Engineer: The target is a bacterial DUF1905 domain-containing protein: VLKMPQVVCSVGEIFPGMHCLWVPDETVNSFGKQKRVIATAAKLQWHCAFNKSKTHGYYIYLNKEKFKELNLKNGSKIKIDFKADTTDLQ

The starting binder is a nanobody: QVQLQESGGGLVQAGGSLRLSCAASGRTYGIDRMGWFRQAPGTEREFVAAIDWEDGDPYYADSVKGRFTISIDKAKNTVYLQMNSLKPEDTAVYYCAAVTIRDGQPVYGYWGQGTQVTVSS

Folding the sequences together gives this model.
């Protein structure tokens, strides 16, 4: 299992009503071709994937419940632990 | 793997209406939301509208509020965009987008191939 140190991500919206975390390029590149990851912040852990924006780099989606539970606002910074998601896609 | 197929584009006179459809097919475990973006030549792709799949909450760009309505048919995994009071500046290629779910979480984004909408003066 590939594990990385905690990463500071900025909170944003990829489009109105859809929050995301912007992930530094070097973090995503350290996972090579592995785009599926498990994110951990505070007590929350969830499956996600690195997605590429044409203009802003890589991001992961963040649903409304996690946005509220993590007490985030656009422009916030948050520390995330990413590890490779080797679970079955089924 | 999810495929998005747009339809309903075409040529219409200013003041007219068109209805776009986008059906999601293939290996879907669920949809978090679907939406529409558009791109005119020489511009960046811009947000038009999106709809939260579970509760039906719509979101619109300011430029289309009051003229466009987004809706869904969950049984068909289809999103619609009713475009009324069309203006020449609405001319663009319209792209369907979807965010799909894994384990209750939005994970993957997908784009359609686009459908041309042309509004003549």
């Amino acid at each position: 299992v590939l594990k990385m140190p905690q990463v500071v991500c900025s909170v944003g919206e990829i489009f109105p009503g859809m929050h995301c975390l912007w992930v530094p390029d070097e973090t995503v590149n350290s996972f090579g071709k592995q785009k599926r990851v498990i994110a951990t912040a505070a007590k929350l852990q969830w499956h996600c994937a690195f997605n590429k924006s044409k203009t802003h780099g890589y991001y992961i989606y963040l649903n409304k419940e996690k946005f509220k539970e993590l007490n985030l606002k656009n422009g916030s910074k948050i520390k995330i632990d990413f590890k490779a998601d080797t679970t079955d896609l089924q | 793997q999810v495929q998005l197929q747009e339809s309903g584009g075409g040529l219409v006179q200013a003041g007219g209406s068109l209805r776009l459809s986008c059906a999601a097919s293939g290996r879907t475990y669920g949809i978090d939301r679907m939406g529409w973006f558009r791109q005119a030549p020489g511009t960046e792709r811009e947000f038009v509208a999106a709809i939260d799949w579970e509760d039906g909450d719509p979101y619109y760009a300011d430029s289309v509020k009051g003229r466009f309505t987004i809706s869904i048919d969950k049984a068909k995994n289809t999103v619609y965009l009713q475009m009324n009071s069309l203006k020449p500046e609405d001319t663009a290629v319209y792209y369907c987008a979807a965010v799909t779910i894994r384990d209750g979480q939005p994970v993957y984004g997908y784009w359609g191939q686009g459908t041309q909408v042309t509004v003549s003066s």

Numbering each chain sequentially, without an antibody scheme, how does it sit?

Analyst: The binder's Phe37, Phe47 and Tyr59 cover the target's Phe15 to Gly17 stretch, and its Arg33 hydrogen-bonds to the backbone there. In CDR2, Asp52 and Asp57 form salt bridges with target Lys64, while CDR3 spreads over target residues including Met18, Arg36, His47, Cys48 and Tyr61. Every structure and outcome here is predicted, not measured.

Engineer: What does the first round's swap, G109D in CDR3, do?

Analyst: The predicted effect is negative. Binder Gly109 only grazes target Tyr61, and with aspartate the complex cannot be placed reliably. There may be little room for a charged side chain, so glycine stays.

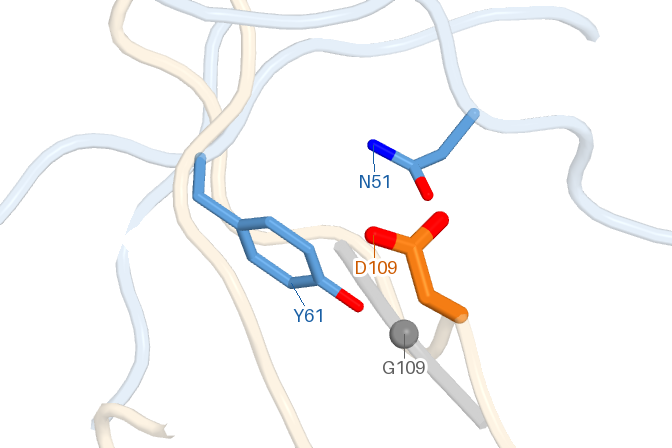
G109D laid onto the earlier pose, with the old residue gray, the new one orange and target Asn51 and Tyr61 blue. Here and below, any dashes link polar atoms that lie close in one sampled model; a bond that most other predictions lack is treated as absent in the text.

Engineer: And G104Y, in the same loop?

Analyst: It is a better predicted binder and becomes the working design. Glycine scarcely reaches target Asn63, whereas tyrosine lies against target Arg36, His47, Cys48, Ala49 and Leu89, probably filling surface that glycine leaves bare. The pose shifts too, bringing binder Val107 onto target Tyr61 and binder Tyr108 onto target Phe15.

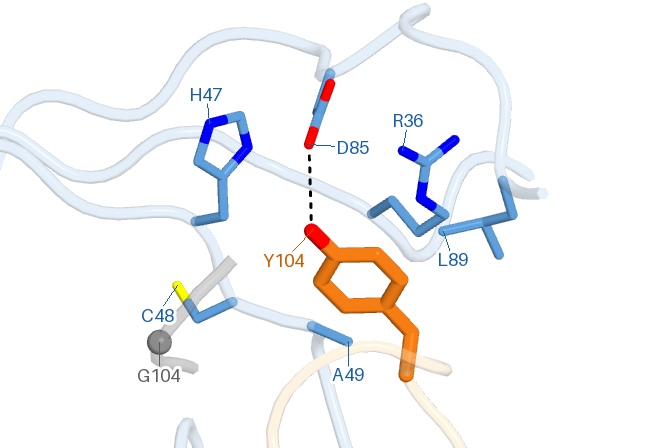
G104Y, with the old binder laid onto the new pose, by target Arg36, His47, Cys48, Ala49 and Leu89.

Engineer: What about R102E with P106K, both in CDR3?

Analyst: The score is essentially unchanged, and neither is kept. Binder position 102 gives up a faint touch on target Gln90, while 106 just brushes target Asn51 either way. Neither new charge finds a steady partner.

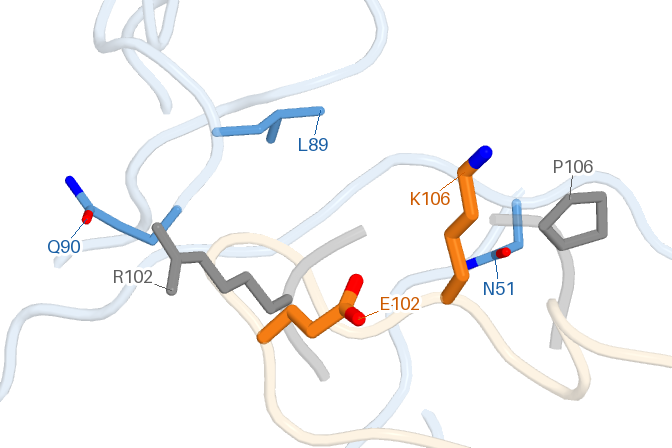
R102E and P106K with target Asn51, Leu89 and Gln90.

Engineer: How does D57Q in CDR2 fare alongside Y104D?

Analyst: The modelled interaction gets weaker, so both are dropped. Glutamine loses the salt bridge to target Lys64. Aspartate gains one to target Arg36 but sacrifices the tyrosine's broad packing. That looks like a poor trade, though this round cannot separate the swaps.

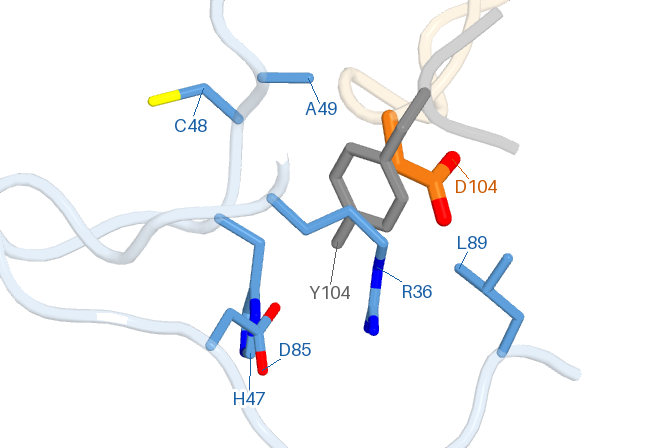
Y104D with target Arg36, His47, Cys48, Ala49 and Leu89.

Engineer: What happens with V99Y in CDR3?

Analyst: The predicted effect is neutral, and valine stays. Valine touches target Met18 and Tyr61; tyrosine keeps only Tyr61, which binder Asp32 stops packing against. The larger ring appears to add nothing overall.

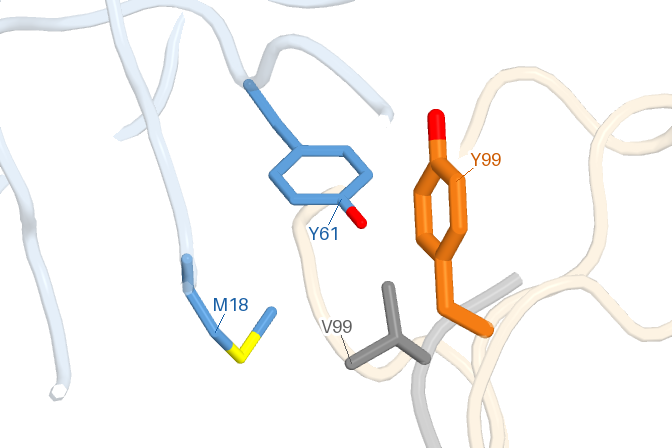
V99Y beside target Met18 and Tyr61.

Engineer: And R102Q alone?

Analyst: It is about level by the score and is not adopted. A glancing contact with target Gln90 becomes one with target His47, and binder Val99 leaves target Met18. Position 102 again seems peripheral in this pose.

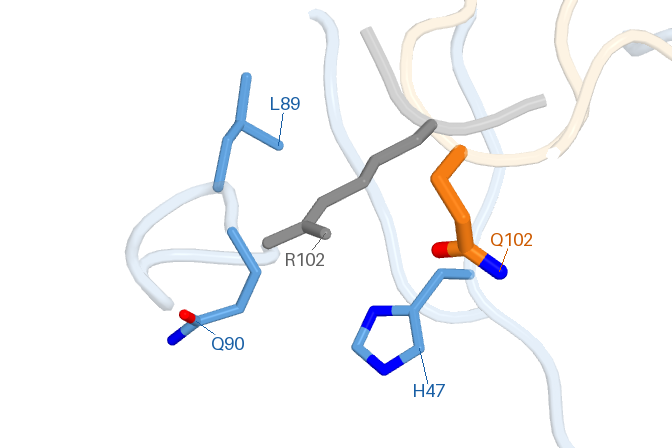
R102Q with target His47, Leu89 and Gln90.

Engineer: What comes of D55Y in CDR2 plus D103S in CDR3?

Analyst: Predicted binding holds steady, and the working design stands. Binder Asp55 forms a salt bridge with target Lys64, while tyrosine rests against that lysine, perhaps compensating through packing. Binder position 103 goes from no stable contact to skimming target Ala49.

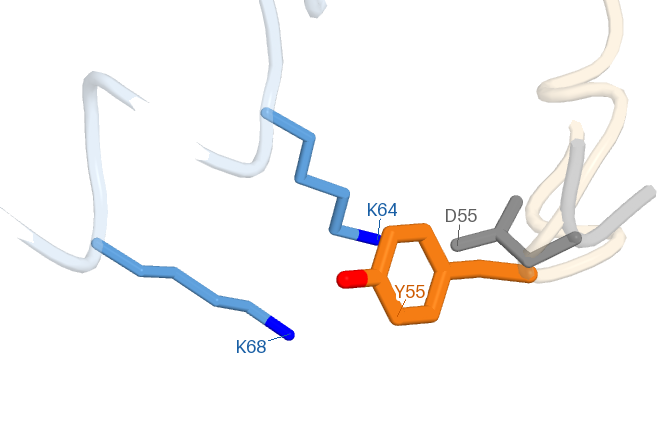
D55Y near target Lys64 and Lys68.

Engineer: How about R33T in CDR1?

Analyst: That is a poorer predicted binder, so it is set aside. Arginine hydrogen-bonds to the backbone of target Gly17 and leans on target Met18; threonine yields no dependable pose. Its short, branched side chain may not reach that backbone.

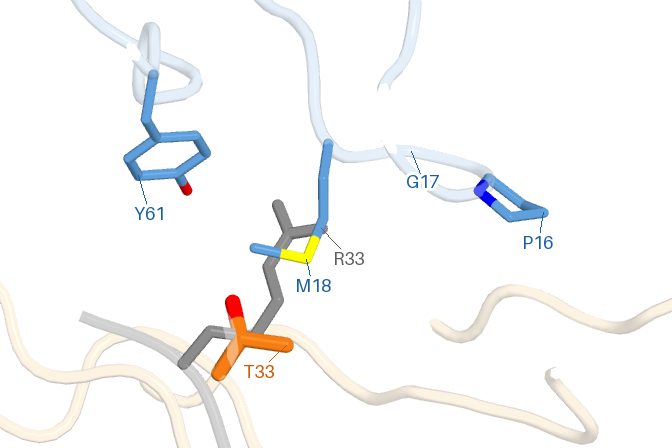
R33T with target Pro16, Gly17, Met18 and Tyr61.

Engineer: And D57E together with V107N in CDR3?

Analyst: The modelled interaction is much the same, and neither carries forward. Glutamate preserves the charge and the bridge to target Lys64. Valine's packing against target Phe15, Met18, Tyr59 and Tyr61 gives way to a backbone hydrogen bond with target Asn51, which may offset the loss.

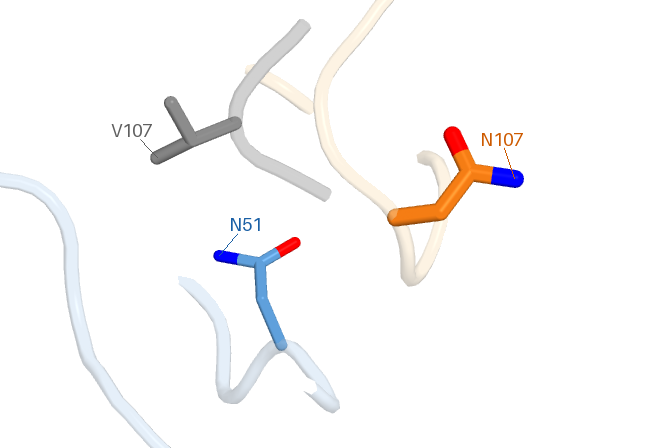
V107N, with the old binder laid onto the new pose, by target Asn51.

Engineer: What do Y59S in CDR2 and Y108K in CDR3 do?

Analyst: They make no real difference to the score and are not kept. Serine holds target Pro16 but releases Gly17, and lysine loses the tyrosine's contacts with target Phe15 and Met18. The pose shifts, with binder Arg33 meeting target Phe15 and binder Ile101 meeting target Tyr61, so gains may balance losses.

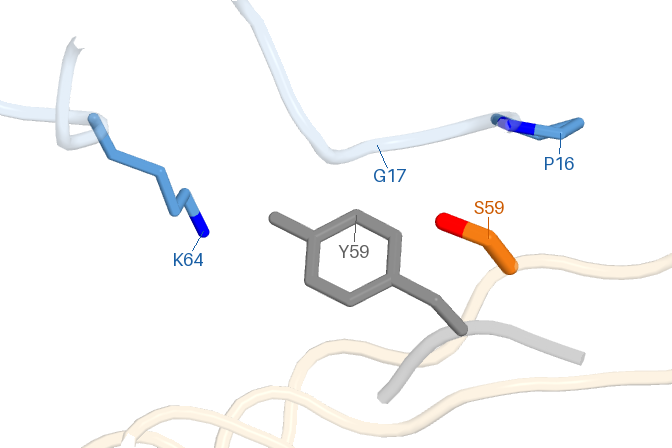
Y59S with target Pro16, Gly17 and Lys64.

Engineer: What about R27L with R33Y, both in CDR1?

Analyst: The pair is inferior by the score and is discarded. Binder Arg27 and Arg33 hydrogen-bond to the target backbone at Gln90 and Gly17 respectively, and without them the placement is uncertain. Losing either bond could matter.

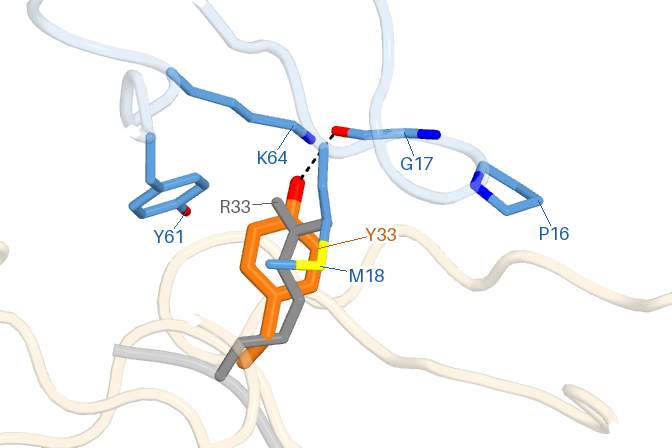
R33Y with target Pro16, Gly17, Met18 and Tyr61.

Engineer: And D55N by itself?

Analyst: The modelled interaction gets weaker, so aspartate remains. Asparagine is similar in size but lacks the charge for a salt bridge to target Lys64, and no trustworthy pose emerges. Since tyrosine is tolerated in the earlier pair, this position may need either charge or substantial packing.

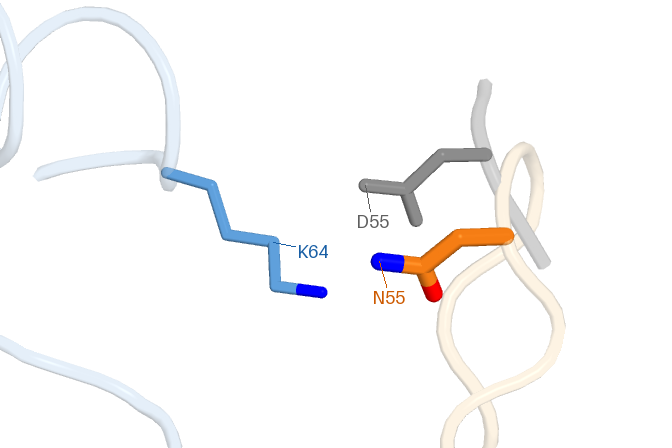
D55N beside target Lys64.

Engineer: How does D32Q in CDR1 do with D57S?

Analyst: The predicted effect is positive, making this the working design. Locally there are only losses: binder position 32 gives up its hydrogen bond and packing with target Tyr61, and 57 its bridge to target Lys64. As the pose shifts, binder Ile101 replaces Val99 on target Tyr61, binder Gln105 hydrogen-bonds to target Asn51, and binder Phe37 leaves target Phe15. The contacts do not clearly explain the gain.

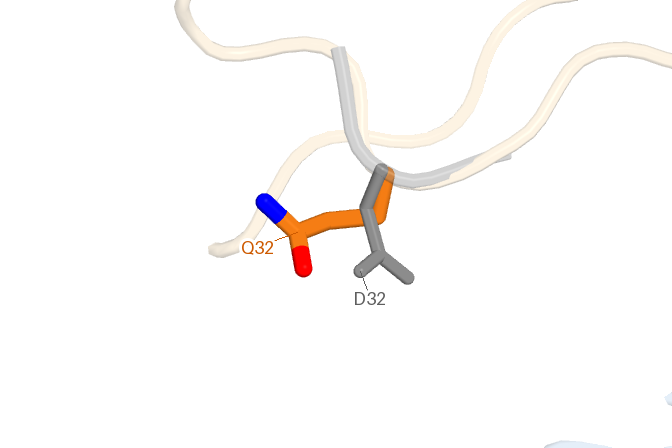
D32Q, with the old binder laid onto the new pose and no target residue near enough to draw.

Engineer: From there, what about R33L and S57I?

Analyst: The result is a poorer predicted binder, and neither stays. In the working design, binder Arg33 bonds to the backbone of target Pro16 and touches Met18. Leucine cannot make that bond and sits against target Tyr61 in a different pose, while isoleucine rests on target Lys64. The missing backbone bond is a plausible cause.

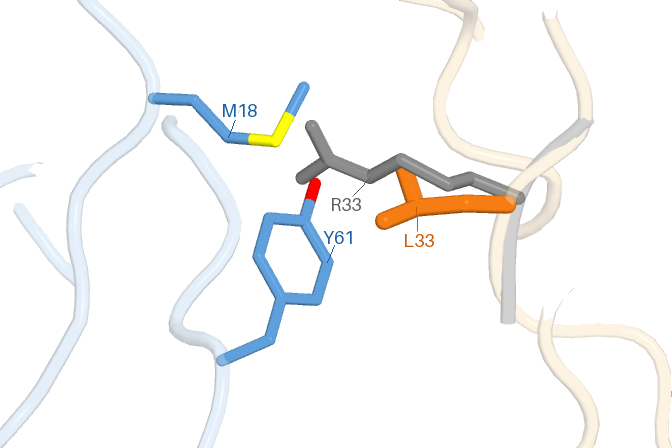
R33L, with the old binder laid onto the new pose, by target Met18 and Tyr61.

Engineer: And R33N with Y59R?

Analyst: The modelled interaction gets much stronger, and both enter the working design. Asparagine retains the hydrogen bond to target Pro16's backbone and the Met18 contact. Arginine covers target Pro16 and Gly17 as tyrosine does, and adds a salt bridge to target Glu13. Binder Gln32 also gains target Met18, though binder Gln105 loses its hydrogen bond. The new charge pair is a likely contributor, but neither swap is tested alone.

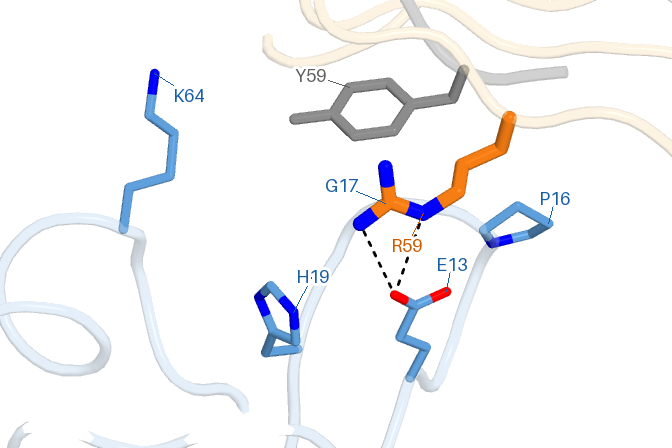
Y59R with target Glu13, Pro16, Gly17 and His19.

Engineer: What does Y104T do?

Analyst: It is far inferior by the score, so tyrosine stays. The ring lies across target His47, Cys48 and Ala49, and with threonine there is no convincing pose. Like glycine and aspartate, threonine is probably too small to cover that strand.

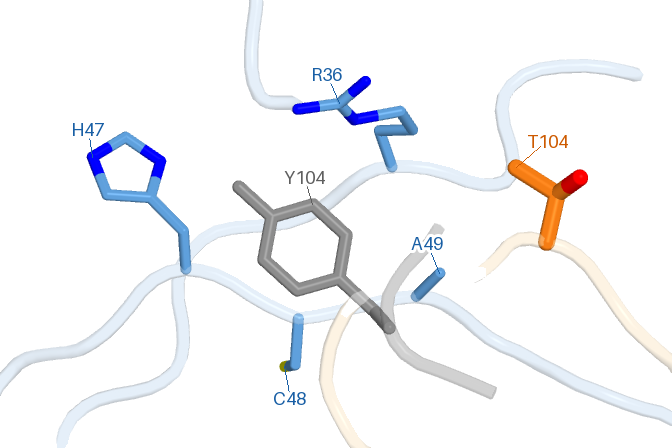
Y104T laid onto the earlier pose, by target Arg36, His47, Cys48 and Ala49.

Engineer: Which design is best overall?

Analyst: The one carrying D32Q, R33N, D57S, Y59R and G104Y. It is a far better predicted binder than the start, with moderate confidence in its modelled interface.

Its sequence is: QVQLQESGGGLVQAGGSLRLSCAASGRTYGIQNMGWFRQAPGTEREFVAAIDWEDGSPRYADSVKGRFTISIDKAKNTVYLQMNSLKPEDTAVYYCAAVTIRDYQPVYGYWGQGTQVTVSS

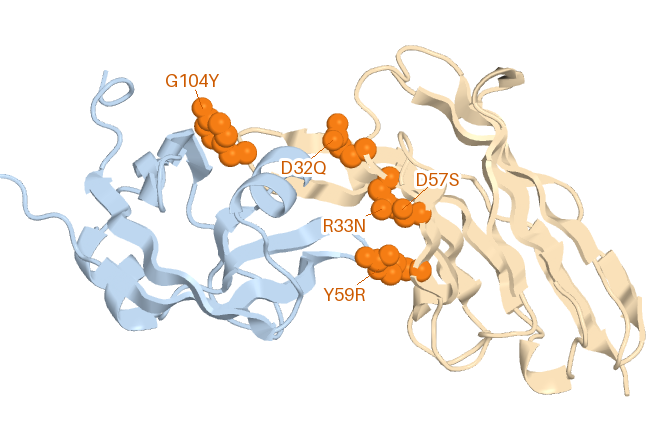
The whole final complex, with the target pale blue, the binder pale orange and the changed side chains as orange spheres.

Engineer: So what does this target want from a binder?

Analyst: The predictions most clearly favor a large aromatic side chain at binder position 104, covering target His47 to Ala49. Around target Pro16, they favor a residue at 33 that can hydrogen-bond to the backbone, with asparagine doing best alongside an arginine at 59 that reaches target Glu13. Binder Asp52 and Asp55 meet target Lys64, while binder Val99, Ile101, Pro106 and Tyr108 cover the hydrophobic patch of target Phe15, Met18 and Tyr61, where some variation is tolerated.

Binder position 102 seems permissive, and 57 need not be acidic. The predictions argue against aspartate at 109, asparagine at 55, threonine at 33 and, less certainly, leucine or tyrosine there. Above all, they disfavor a small side chain at 104.